# Editing a Nanobody Against the Chaperone Modulatory Protein CbpM

The target is CbpM, a chaperone modulatory protein from Pseudomonadota.

Target sequence: MKIELTEVLWIDQYQELSLADLAKLSGLSETELSELVDCDAIVPVNTNSAEWIFDAGCLVMAKTACRLRNDFELDTQGLSVALTLITQIHDLETQLHDLRAQLSGRIF

Starting nanobody, numbered sequentially along the chain: QVQLQESGGGLVAAGGSLRLSCAASGNTDSIGPMGWYRQAPGKERELVASIARLGLPNYADSVKGRFTISRDNAKNTVYLAMASLKPEDTAVYYCAATSIPWLVLNYLDPDDVSYWGQGTQVTVSS

In silico complex, binder last:
């Protein structure tokens, strides 16, 4: 069985990350990460559990936040805005990429 | 027109390190994701790493944890830091870029590559 890997391929996609794991791997504190979750800048995969569970996408966003904080000295509010905008851009670019591929395949 | 110029290749012993650079020149405002492909003798060209304009990286399984891609947009330059090199890493390394100016998306599919460098040889001796 061959597993198709993503841009965070060194992280097992079937393993779930705790808040502590995410902090250790990203370089952000648990407090910073909790604030980003509370403002929906990072969204756990479970919404009704006593403990948050994060996936590989959350780790990518957390690493991005750590870099932005270090490069621009952003506080958590600034990080929240930046991550939200990055997520929206990613979604739009993905939709554009997929649409361009579909239109190329439907040439008549 | 965009031209890509690689540098930093060479001969290195197994376990060693190299740093490749690729500088883009010309009409660089249109460049999106950049990255590195490699081709060993008798093998097909394969993606090594790519990086979005905002610095989000992607790596092939075979190099993850050993190679690091980075990008300096002010210099229009992408770098590949290669550590813990193995003889299997011996190949010609090609810089690649798309002309679709994705900001966050780091896809560097071969069909979307608009610009290729000339290649730089990396040889890892055992």
């Amino acid at each position: 069985m061959k597993i198709e890997l993503t841009e965070v391929l060194w992280i097992d996609q079937y393993q779930e990350l705790s808040l502590a794991d995410l902090a250790k791997l990203s370089g952000l504190s648990e407090t910073e990460l909790s604030e980003l979750v509370d403002c929906d800048a990072i969204v756990p995969v479970n919404t009704n559990s006593a403990e948050w569970i994060f996936d590989a996408g959350c780790l990518v966003m957390a690493k991005t936040a750590c870099r932005l904080r270090n490069d621009f000295e952003l506080d958590t509010q600034g990080l929240s805005v930046a991550l939200t905008l990055i997520t929206q851009i990613h979604d739009l670019e993905t939709q554009l990429h997929d649409l361009r591929a579909q239109l190329s395949g439907r040439i008549f | 027109q965009v031209q890509l110029q690689e540098s930093g290749g060479g001969l290195v012993a197994a376990g060693g390190s190299l740093r490749l650079s690729c500088a883009a020149s010309g009409n660089t405002d249109s460049i999106g994701p950049m990255g590195w492909y490699r081709q060993a003798p008798g093998k097909e060209r394969e993606l090594v790493a790519s990086i979005a304009r905002l610095g989000l990286p992607n790596y092939a399984d075979s190099v993850k944890g050993r190679f690091t891609i980075s990008r300096d947009n002010a210099k229009n330059t992408v770098y590949l830091a290669m550590a813990s090199l193995k003889p299997e890493d011996t190949a010609v390394y090609y810089c690649a870029a798309t002309s679709i100016p994705w900001l966050v998306l780091n896809y560097l599919d071969p069909d979307d590559v608009s610009y290729w460098g000339q290649g730089t040889q990396v040889t890892v001796s055992s």

Every structure and effect below was computed, not measured: each effect rests on how a structure prediction model scored the interface.

## 1. Leu103, Asn106 and Asp109

The first variant carried three edits in CDR3, the nanobody's third variable loop: isoleucine in place of Leu103, aspartate in place of Asn106, and threonine in place of Asp109. Together they were predicted to be harmful, and the starting design remained the best design so far. Leu103 had packed against the target's Ile89, while its backbone hydrogen-bonded to the target's Glu93. Asp109 had only grazed the target's His97, and Asn106 had made no lasting contact. The variant's pose was too uncertain to show what replaced these contacts. Removing the acid near His97 may have contributed, but the three edits cannot be separated.

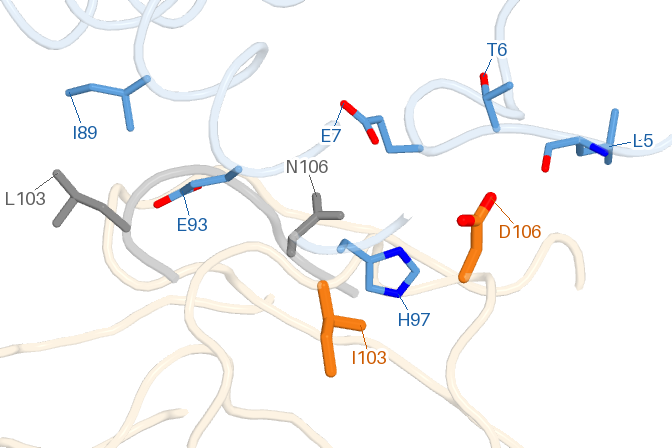
Isoleucine in place of Leu103 and aspartate in place of Asn106, with the old side chains in gray, the new ones in orange and target residues, including Ile89, Glu93 and His97, in blue. Dashes in these pictures mark polar contacts in a single prediction; a bond that most other predictions lack is treated as absent in the text.

## 2. Trp102, Leu103 and Asn106

This variant put valine in place of Trp102, tryptophan in place of Leu103, and glutamate in place of Asn106. Its predicted affinity decreased, so none of the edits was kept. Trp102 had been a broad contact in CDR3, lying against the target's Glu93, Leu96, His97 and Arg100. Valine is much smaller and has no aromatic ring, so it probably could not cover the same surface. Next door, the bulky tryptophan replaced a leucine that had packed on Ile89. The new pose could not be trusted in detail, and the harm cannot be assigned to any one edit.

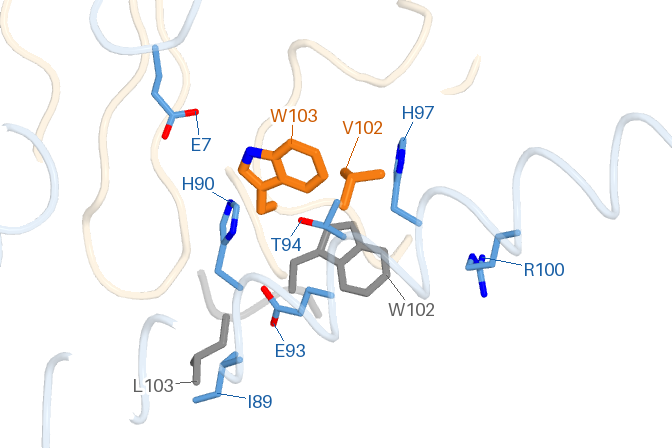
Valine in place of Trp102 and tryptophan in place of Leu103, shown with target residues including Ile89, Glu93, His97 and Arg100.

## 3. Val104

Here a single edit placed threonine in place of Val104, in the middle of CDR3. The modelled interface deteriorated, and valine stayed. Val104 had packed against the target's Ile86, Ile89 and His90, with its backbone hydrogen-bonded to Glu93. Threonine is close to valine in size but carries a polar hydroxyl. In this design, that polarity may have been a poor exchange for valine's greasy contact with the two isoleucines. The model gave no dependable pose for the variant, so this remains an inference.

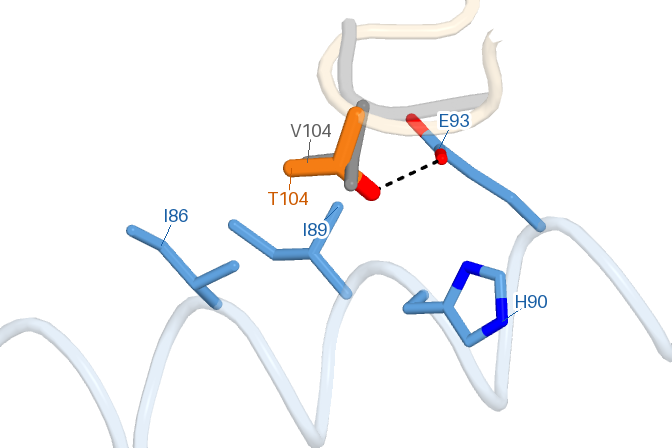
Threonine in place of Val104, near the target's Ile86, Ile89, His90 and Glu93.

## 4. Leu105

The next variant had tryptophan in place of Leu105, and the edit was expected to reduce affinity. The best design so far was again unchanged. Leu105 had rested on the target's Glu93 and His97, and its backbone had formed another hydrogen bond to Glu93. Tryptophan is also hydrophobic but far larger, so crowding is a plausible cause. No reliable arrangement emerged from the model to confirm it.

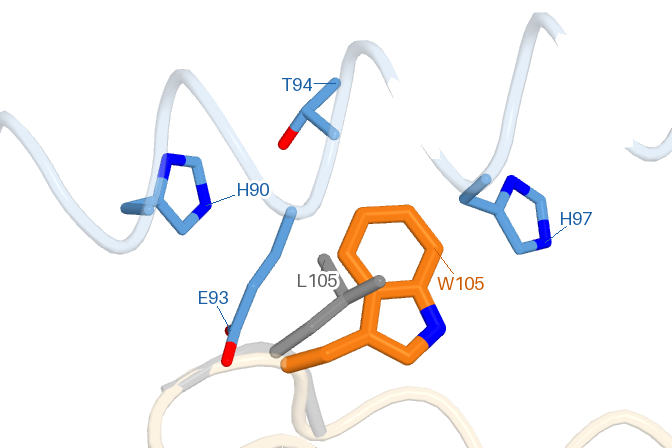
Tryptophan in place of Leu105, with the target's His90, Glu93, Thr94 and His97.

## 5. Val104

Leucine in place of Val104 kept the side chain hydrophobic while making it slightly larger. Even so, the edit was predicted to be harmful and was not carried forward. The original valine had packed on Ile86, Ile89 and His90 of the target, beside its backbone hydrogen bond to Glu93. Since greasiness was preserved, the extra bulk is the likelier problem. The variant's own contacts were too poorly defined to test that idea.

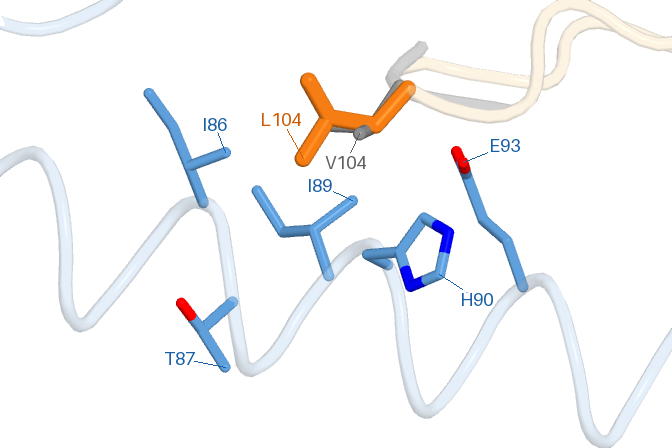
Leucine in place of Val104, beside target residues including Ile86, Ile89, His90 and Glu93.

## 6. Leu56, Pro57 and Val104

This variant joined two edits in CDR2, the second variable loop, to one in CDR3: serine in place of Leu56, asparagine in place of Pro57, and leucine in place of Val104. The modelled interface deteriorated, and all three were dropped. Leu56 had lightly touched the target's Val60 and Thr64, while Pro57 had no lasting contact to lose. Val104 had the more substantial role, against Ile86, Ile89 and His90. Leucine at 104 had already been unfavorable alone, so it may account for some of the loss. Without a confident pose, the share due to the CDR2 edits is unknown.

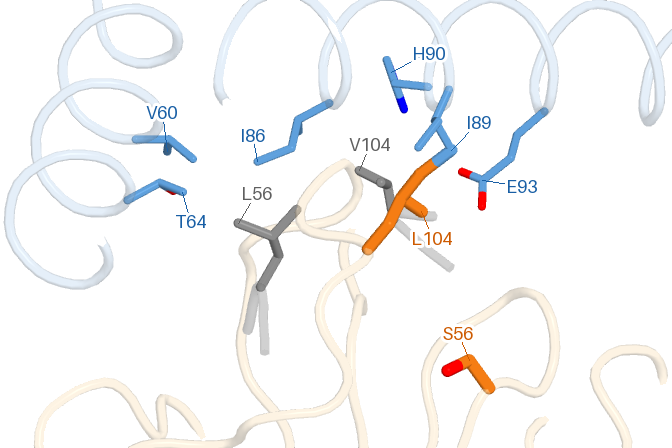
Leucine in place of Val104 and serine in place of Leu56, with target residues including Val60, Thr64, Ile86 and Ile89.

## 7. Trp102, Val104 and Asp112

Histidine in place of Trp102, arginine in place of Val104, and methionine in place of Asp112 made up the next variant. Its predicted affinity decreased, leaving the starting design in place. Trp102 had spread over Glu93, Leu96, His97 and Arg100 of the target; Val104 had packed on Ile86, Ile89 and His90; and Asp112 had only brushed His97. A likely difficulty is arginine, which brought both length and charge to a spot lined partly by isoleucines. The model left the new contacts unresolved, and the combination hides each edit's own effect.

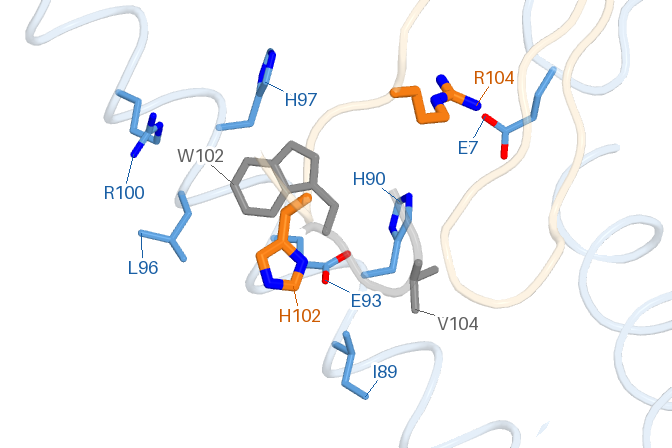
Histidine in place of Trp102 and arginine in place of Val104, near target residues including Ile89, Glu93, His97 and Arg100.

## 8. Leu56, Trp102 and Tyr107

This variant placed phenylalanine in place of Leu56 in CDR2, with tyrosine in place of Trp102 and valine in place of Tyr107 in CDR3. The modelled interface improved, and all three edits were carried forward in a new best design so far. Where Leu56 had barely reached Val60 and Thr64, Phe56 packed on the target's Val60, Met61 and Ile86. Tyr102 gave up the contacts with Leu96 and Arg100 but kept those with Glu93 and His97, adding a hydrogen bond to His97. Val107 still packed on His97, as Tyr107 had. The larger hydrophobic contact at 56 may have helped, though the binder also shifted and no edit was tested alone.

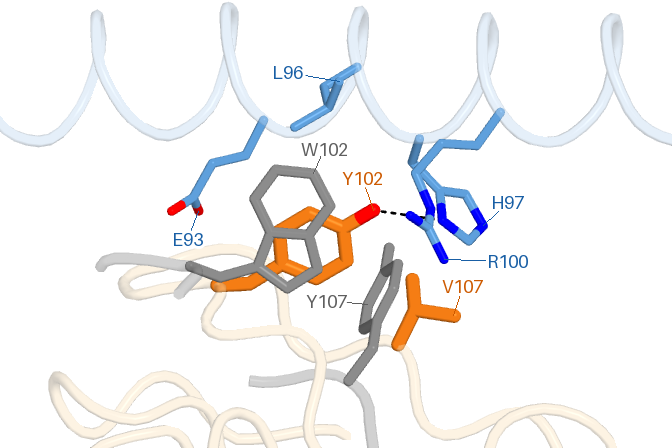
Tyrosine in place of Trp102 and valine in place of Tyr107, with the target's Glu93, Leu96, His97 and Arg100.

## 9. Ile100

Phenylalanine in place of Ile100, near the start of CDR3, was predicted to be harmless but no better, so isoleucine was retained. Ile100 had packed on the target's Arg100. Phe100 kept that contact and extended to Leu96, while the nanobody's Tyr102 gained a hydrogen bond to Arg100 as the pose shifted. These additions did not translate into a predicted gain, and the contacts do not explain why.

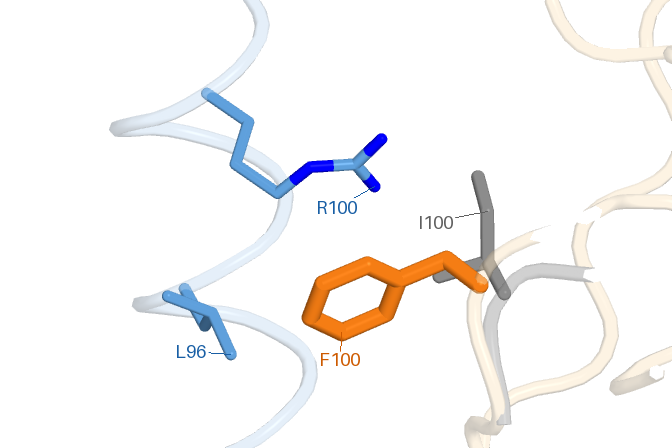
Phenylalanine in place of Ile100, beside the target's Leu96 and Arg100.

## 10. Phe56, Leu103 and Asp112

The next three edits were tyrosine in place of Phe56, phenylalanine in place of Leu103, and glycine in place of Asp112. Together they were predicted to be very harmful, and all were discarded. Phe56 had been packing on Val60, Met61 and Ile86. At 103, the backbone had hydrogen-bonded to Glu93, and Asp112 had lightly touched His97. Tyrosine's added hydroxyl may have been unwelcome against the hydrophobic surface facing position 56. However, the pose was not dependable, and either of the other edits could have mattered as much.

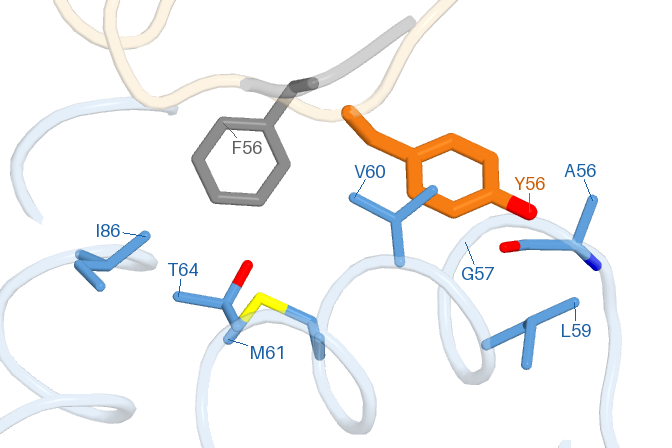
Tyrosine in place of Phe56, with target residues including Val60, Met61 and Ile86.

## 11. Tyr102, Val104 and Leu105

Three neighboring CDR3 residues changed at once: arginine in place of Tyr102, tyrosine in place of Val104, and histidine in place of Leu105. The modelled interface deteriorated severely, and the best design so far stood. Before the edits, Tyr102 packed on Glu93 and His97 and hydrogen-bonded to His97. Val104 lay against Ile86, Ile89 and His90, and Leu105 against Glu93 and His97; both also used their backbones to hydrogen-bond to Glu93. Tyrosine is much larger than valine, so overcrowding at 104 is one reasonable suspicion. The uncertain pose cannot distinguish it from the effects of the other two edits.

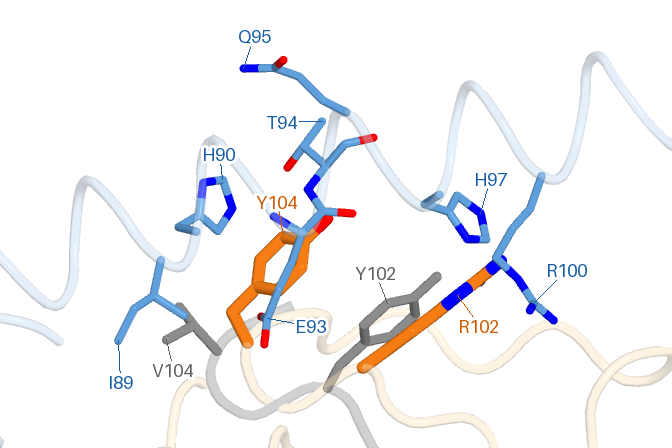
Tyrosine in place of Val104 and arginine in place of Tyr102, near target residues including Ile89, Glu93, His97 and Arg100.

## 12. Pro101

Alanine in place of Pro101 left predicted affinity essentially unchanged, and proline stayed. This CDR3 residue had only skimmed the target's Glu93, and alanine did the same, despite a shift in the overall pose. With so little contact before or after, the side chain probably contributes little directly.

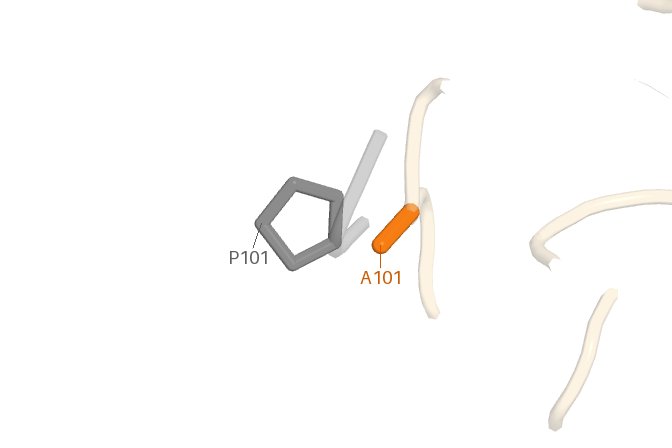
Alanine in place of Pro101, with no target residue close enough to be drawn.

## 13. Pro57

In CDR2, alanine in place of Pro57 was also predicted to be neutral and was not adopted. Pro57 had made a glancing contact with the target's Val60, which the smaller alanine lost as the pose shifted. That contact was apparently too slight to matter much.

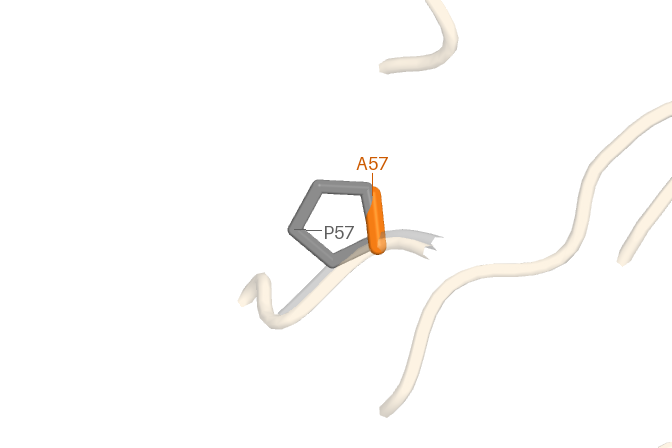
Alanine in place of Pro57, with no target residue close enough to be drawn.

## 14. Gly55

Asparagine in place of Gly55, also in CDR2, made no appreciable difference to the modelled interface. Glycine therefore remained. It had sat at the margin of the contact, just reaching the target's Val60 and Arg67; asparagine kept only the faint touch on Arg67. The pose moved again, but the larger polar side chain found no substantial new partner, which may be why nothing was gained.

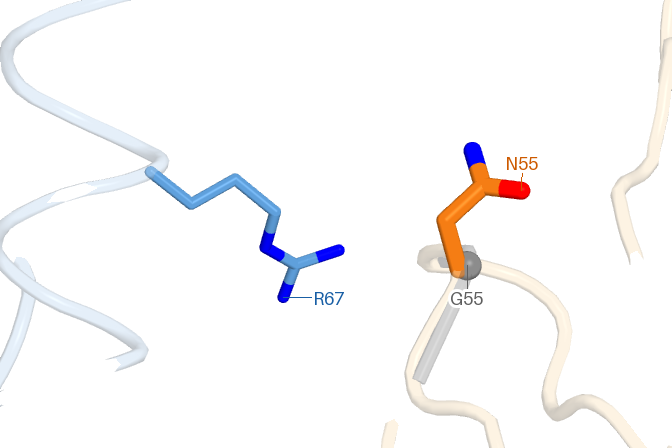
Asparagine in place of Gly55, near the target's Arg67.

## 15. Val104

Threonine in place of Val104 was now tried in the design carrying Phe56, Tyr102 and Val107. This time the edit was expected to enhance affinity, and it was carried forward. Valine had packed on Ile86, Ile89 and His90. Thr104 still packed on His90 and gained hydrogen bonds to His90 and Glu93, while the backbone bond to Glu93 remained. As the pose shifted, the nanobody's Leu54 packed on Ile86 and its Leu103 on Ile89. A plausible reading is that these leucines supplied the hydrophobic contact valine had given, leaving threonine free to serve polar partners. The same edit had been unfavorable in the starting design, so its value appears to depend on its surroundings.

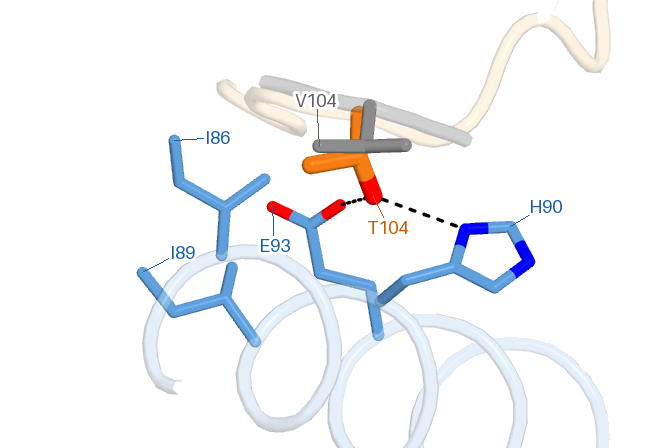
Threonine in place of Val104, with the target's Ile86, Ile89, His90 and Glu93.

## 16. Tyr59

Isoleucine in place of Tyr59, toward the end of CDR2, improved the modelled interface and joined the best design so far. Tyr59 had barely met the target's Asp12. At Ile59, the backbone formed a hydrogen bond to the target's Tyr14, and nearby Pro57 now packed on Ala56. The gain may therefore come from how the loop settled after the pose shifted, since the listed contacts give no direct role to isoleucine's side chain.

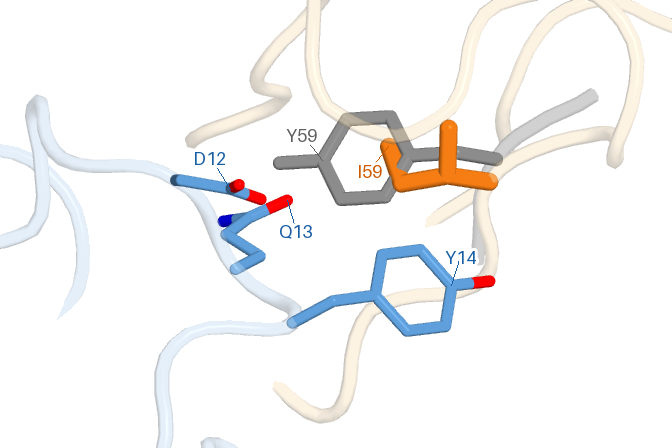
Isoleucine in place of Tyr59, beside the target's Asp12, Gln13 and Tyr14.

## 17. Ile100

Aspartate in place of Ile100 was predicted to be strongly harmful, so isoleucine remained. Ile100 had packed on the target's Arg100, and Asp100 formed a salt bridge with that same residue. Tyr102 also gained a hydrogen bond to Arg100, but the nanobody's Asp112 lost its own salt bridge there. The new charge may thus have largely replaced an existing one while sacrificing hydrophobic packing. That exchange alone may not account for so large a drop.

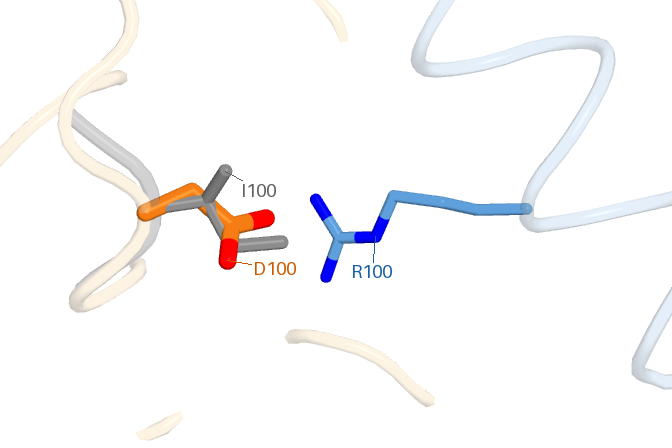
Aspartate in place of Ile100, with the target's Arg100.

## 18. Thr98

Serine in place of Thr98, at the base of CDR3, was predicted to have next to no effect, and threonine was kept. Neither residue made a steady contact with the target. Elsewhere, the nanobody's Ser70 came to pack on the target's Leu9, without a noticeable benefit. A small polar residue replaced another at a position away from the target, so a neutral result is unsurprising.

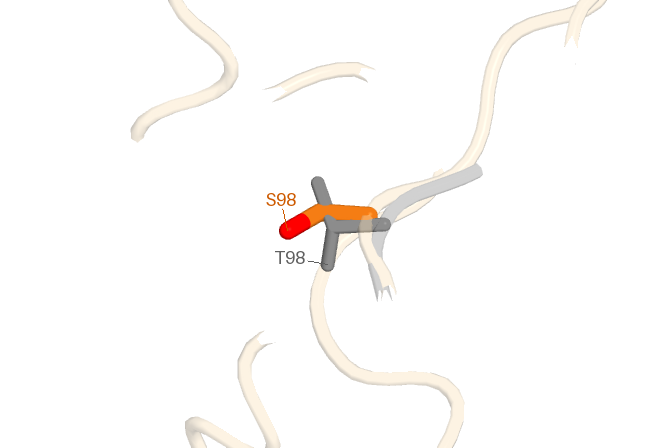
Serine in place of Thr98, with no target residue close enough to be drawn.

## 19. Leu54, Gly55 and Thr104

The last variant combined asparagine in place of Leu54, arginine in place of Gly55, and histidine in place of Thr104. Its predicted affinity decreased greatly, and none of the edits was kept. Leu54 had packed on the target's Ile86, and Gly55 had just touched Val60. Thr104 had hydrogen-bonded to His90 and Glu93 and packed on His90. Asparagine probably suits a hydrophobic partner such as Ile86 less well than leucine does. Still, with three edits and no trustworthy pose, the loss cannot be divided among them.

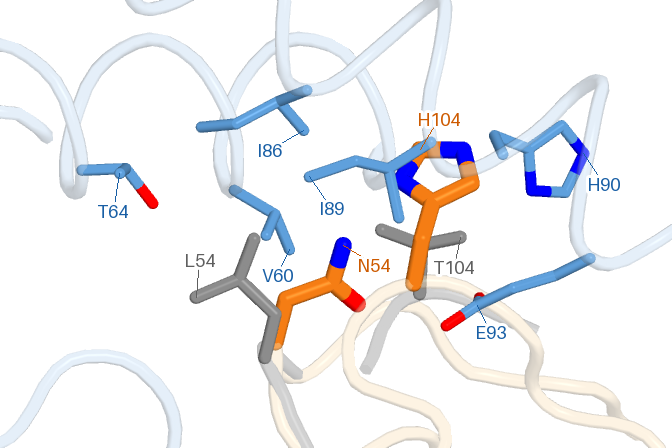
Histidine in place of Thr104 and asparagine in place of Leu54, near target residues including Val60, Ile86, His90 and Glu93.

## The best design overall

The best design was the one completed by isoleucine at position 59. It carries Phe56, Ile59, Tyr102, Thr104 and Val107, and its modelled interface is far better than the starting design's, with moderate confidence in the predicted contacts.

Final nanobody: QVQLQESGGGLVAAGGSLRLSCAASGNTDSIGPMGWYRQAPGKERELVASIARLGFPNIADSVKGRFTISRDNAKNTVYLAMASLKPEDTAVYYCAATSIPYLTLNVLDPDDVSYWGQGTQVTVSS

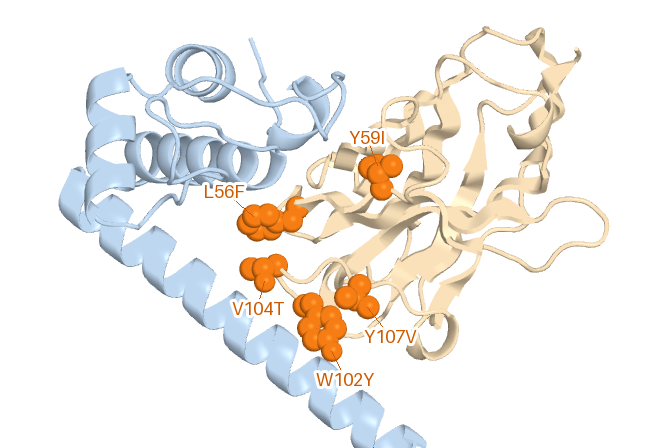
The whole final complex, with the target in pale blue, the nanobody in pale orange, and the side chains that differ from the start as orange spheres.

## What this target wants from a binder

The predictions favor a CDR3 that runs along the target's Ile89, His90, Glu93, His97 and Arg100, mixing hydrophobic and polar contacts. Position 104 is the most closely tested. Larger side chains there fared poorly, alone or in combination, whereas threonine became favorable once the surrounding design had changed. A compact residue that can hydrogen-bond to His90 and Glu93 is therefore preferred, provided nearby leucines cover Ile86 and Ile89.

Leucine is the safer choice at 103 and 105: every replacement tried was unfavorable, though only tryptophan at 105 was tested alone. At 102, tyrosine belongs to the best design, while valine, histidine and arginine appeared only in losing combinations. At 100, a hydrophobic side chain against Arg100 is favored over aspartate, a warning that a new salt bridge does not guarantee a gain.

In CDR2, the predictions favor hydrophobic residues facing Val60, Met61 and Ile86, with phenylalanine at 56 and leucine at 54, although neither was isolated. Isoleucine at 59 has clearer support as a single edit, even if its side chain's role is unclear. Positions 55, 57, 98 and 101 tolerated the single edits tried and offer less leverage.

Overall, the predictions advise against adding bulk at 104, putting polar groups against the hydrophobic patch, or changing several central CDR3 residues at once. They also favor retesting an edit after its surroundings change, as threonine at 104 showed.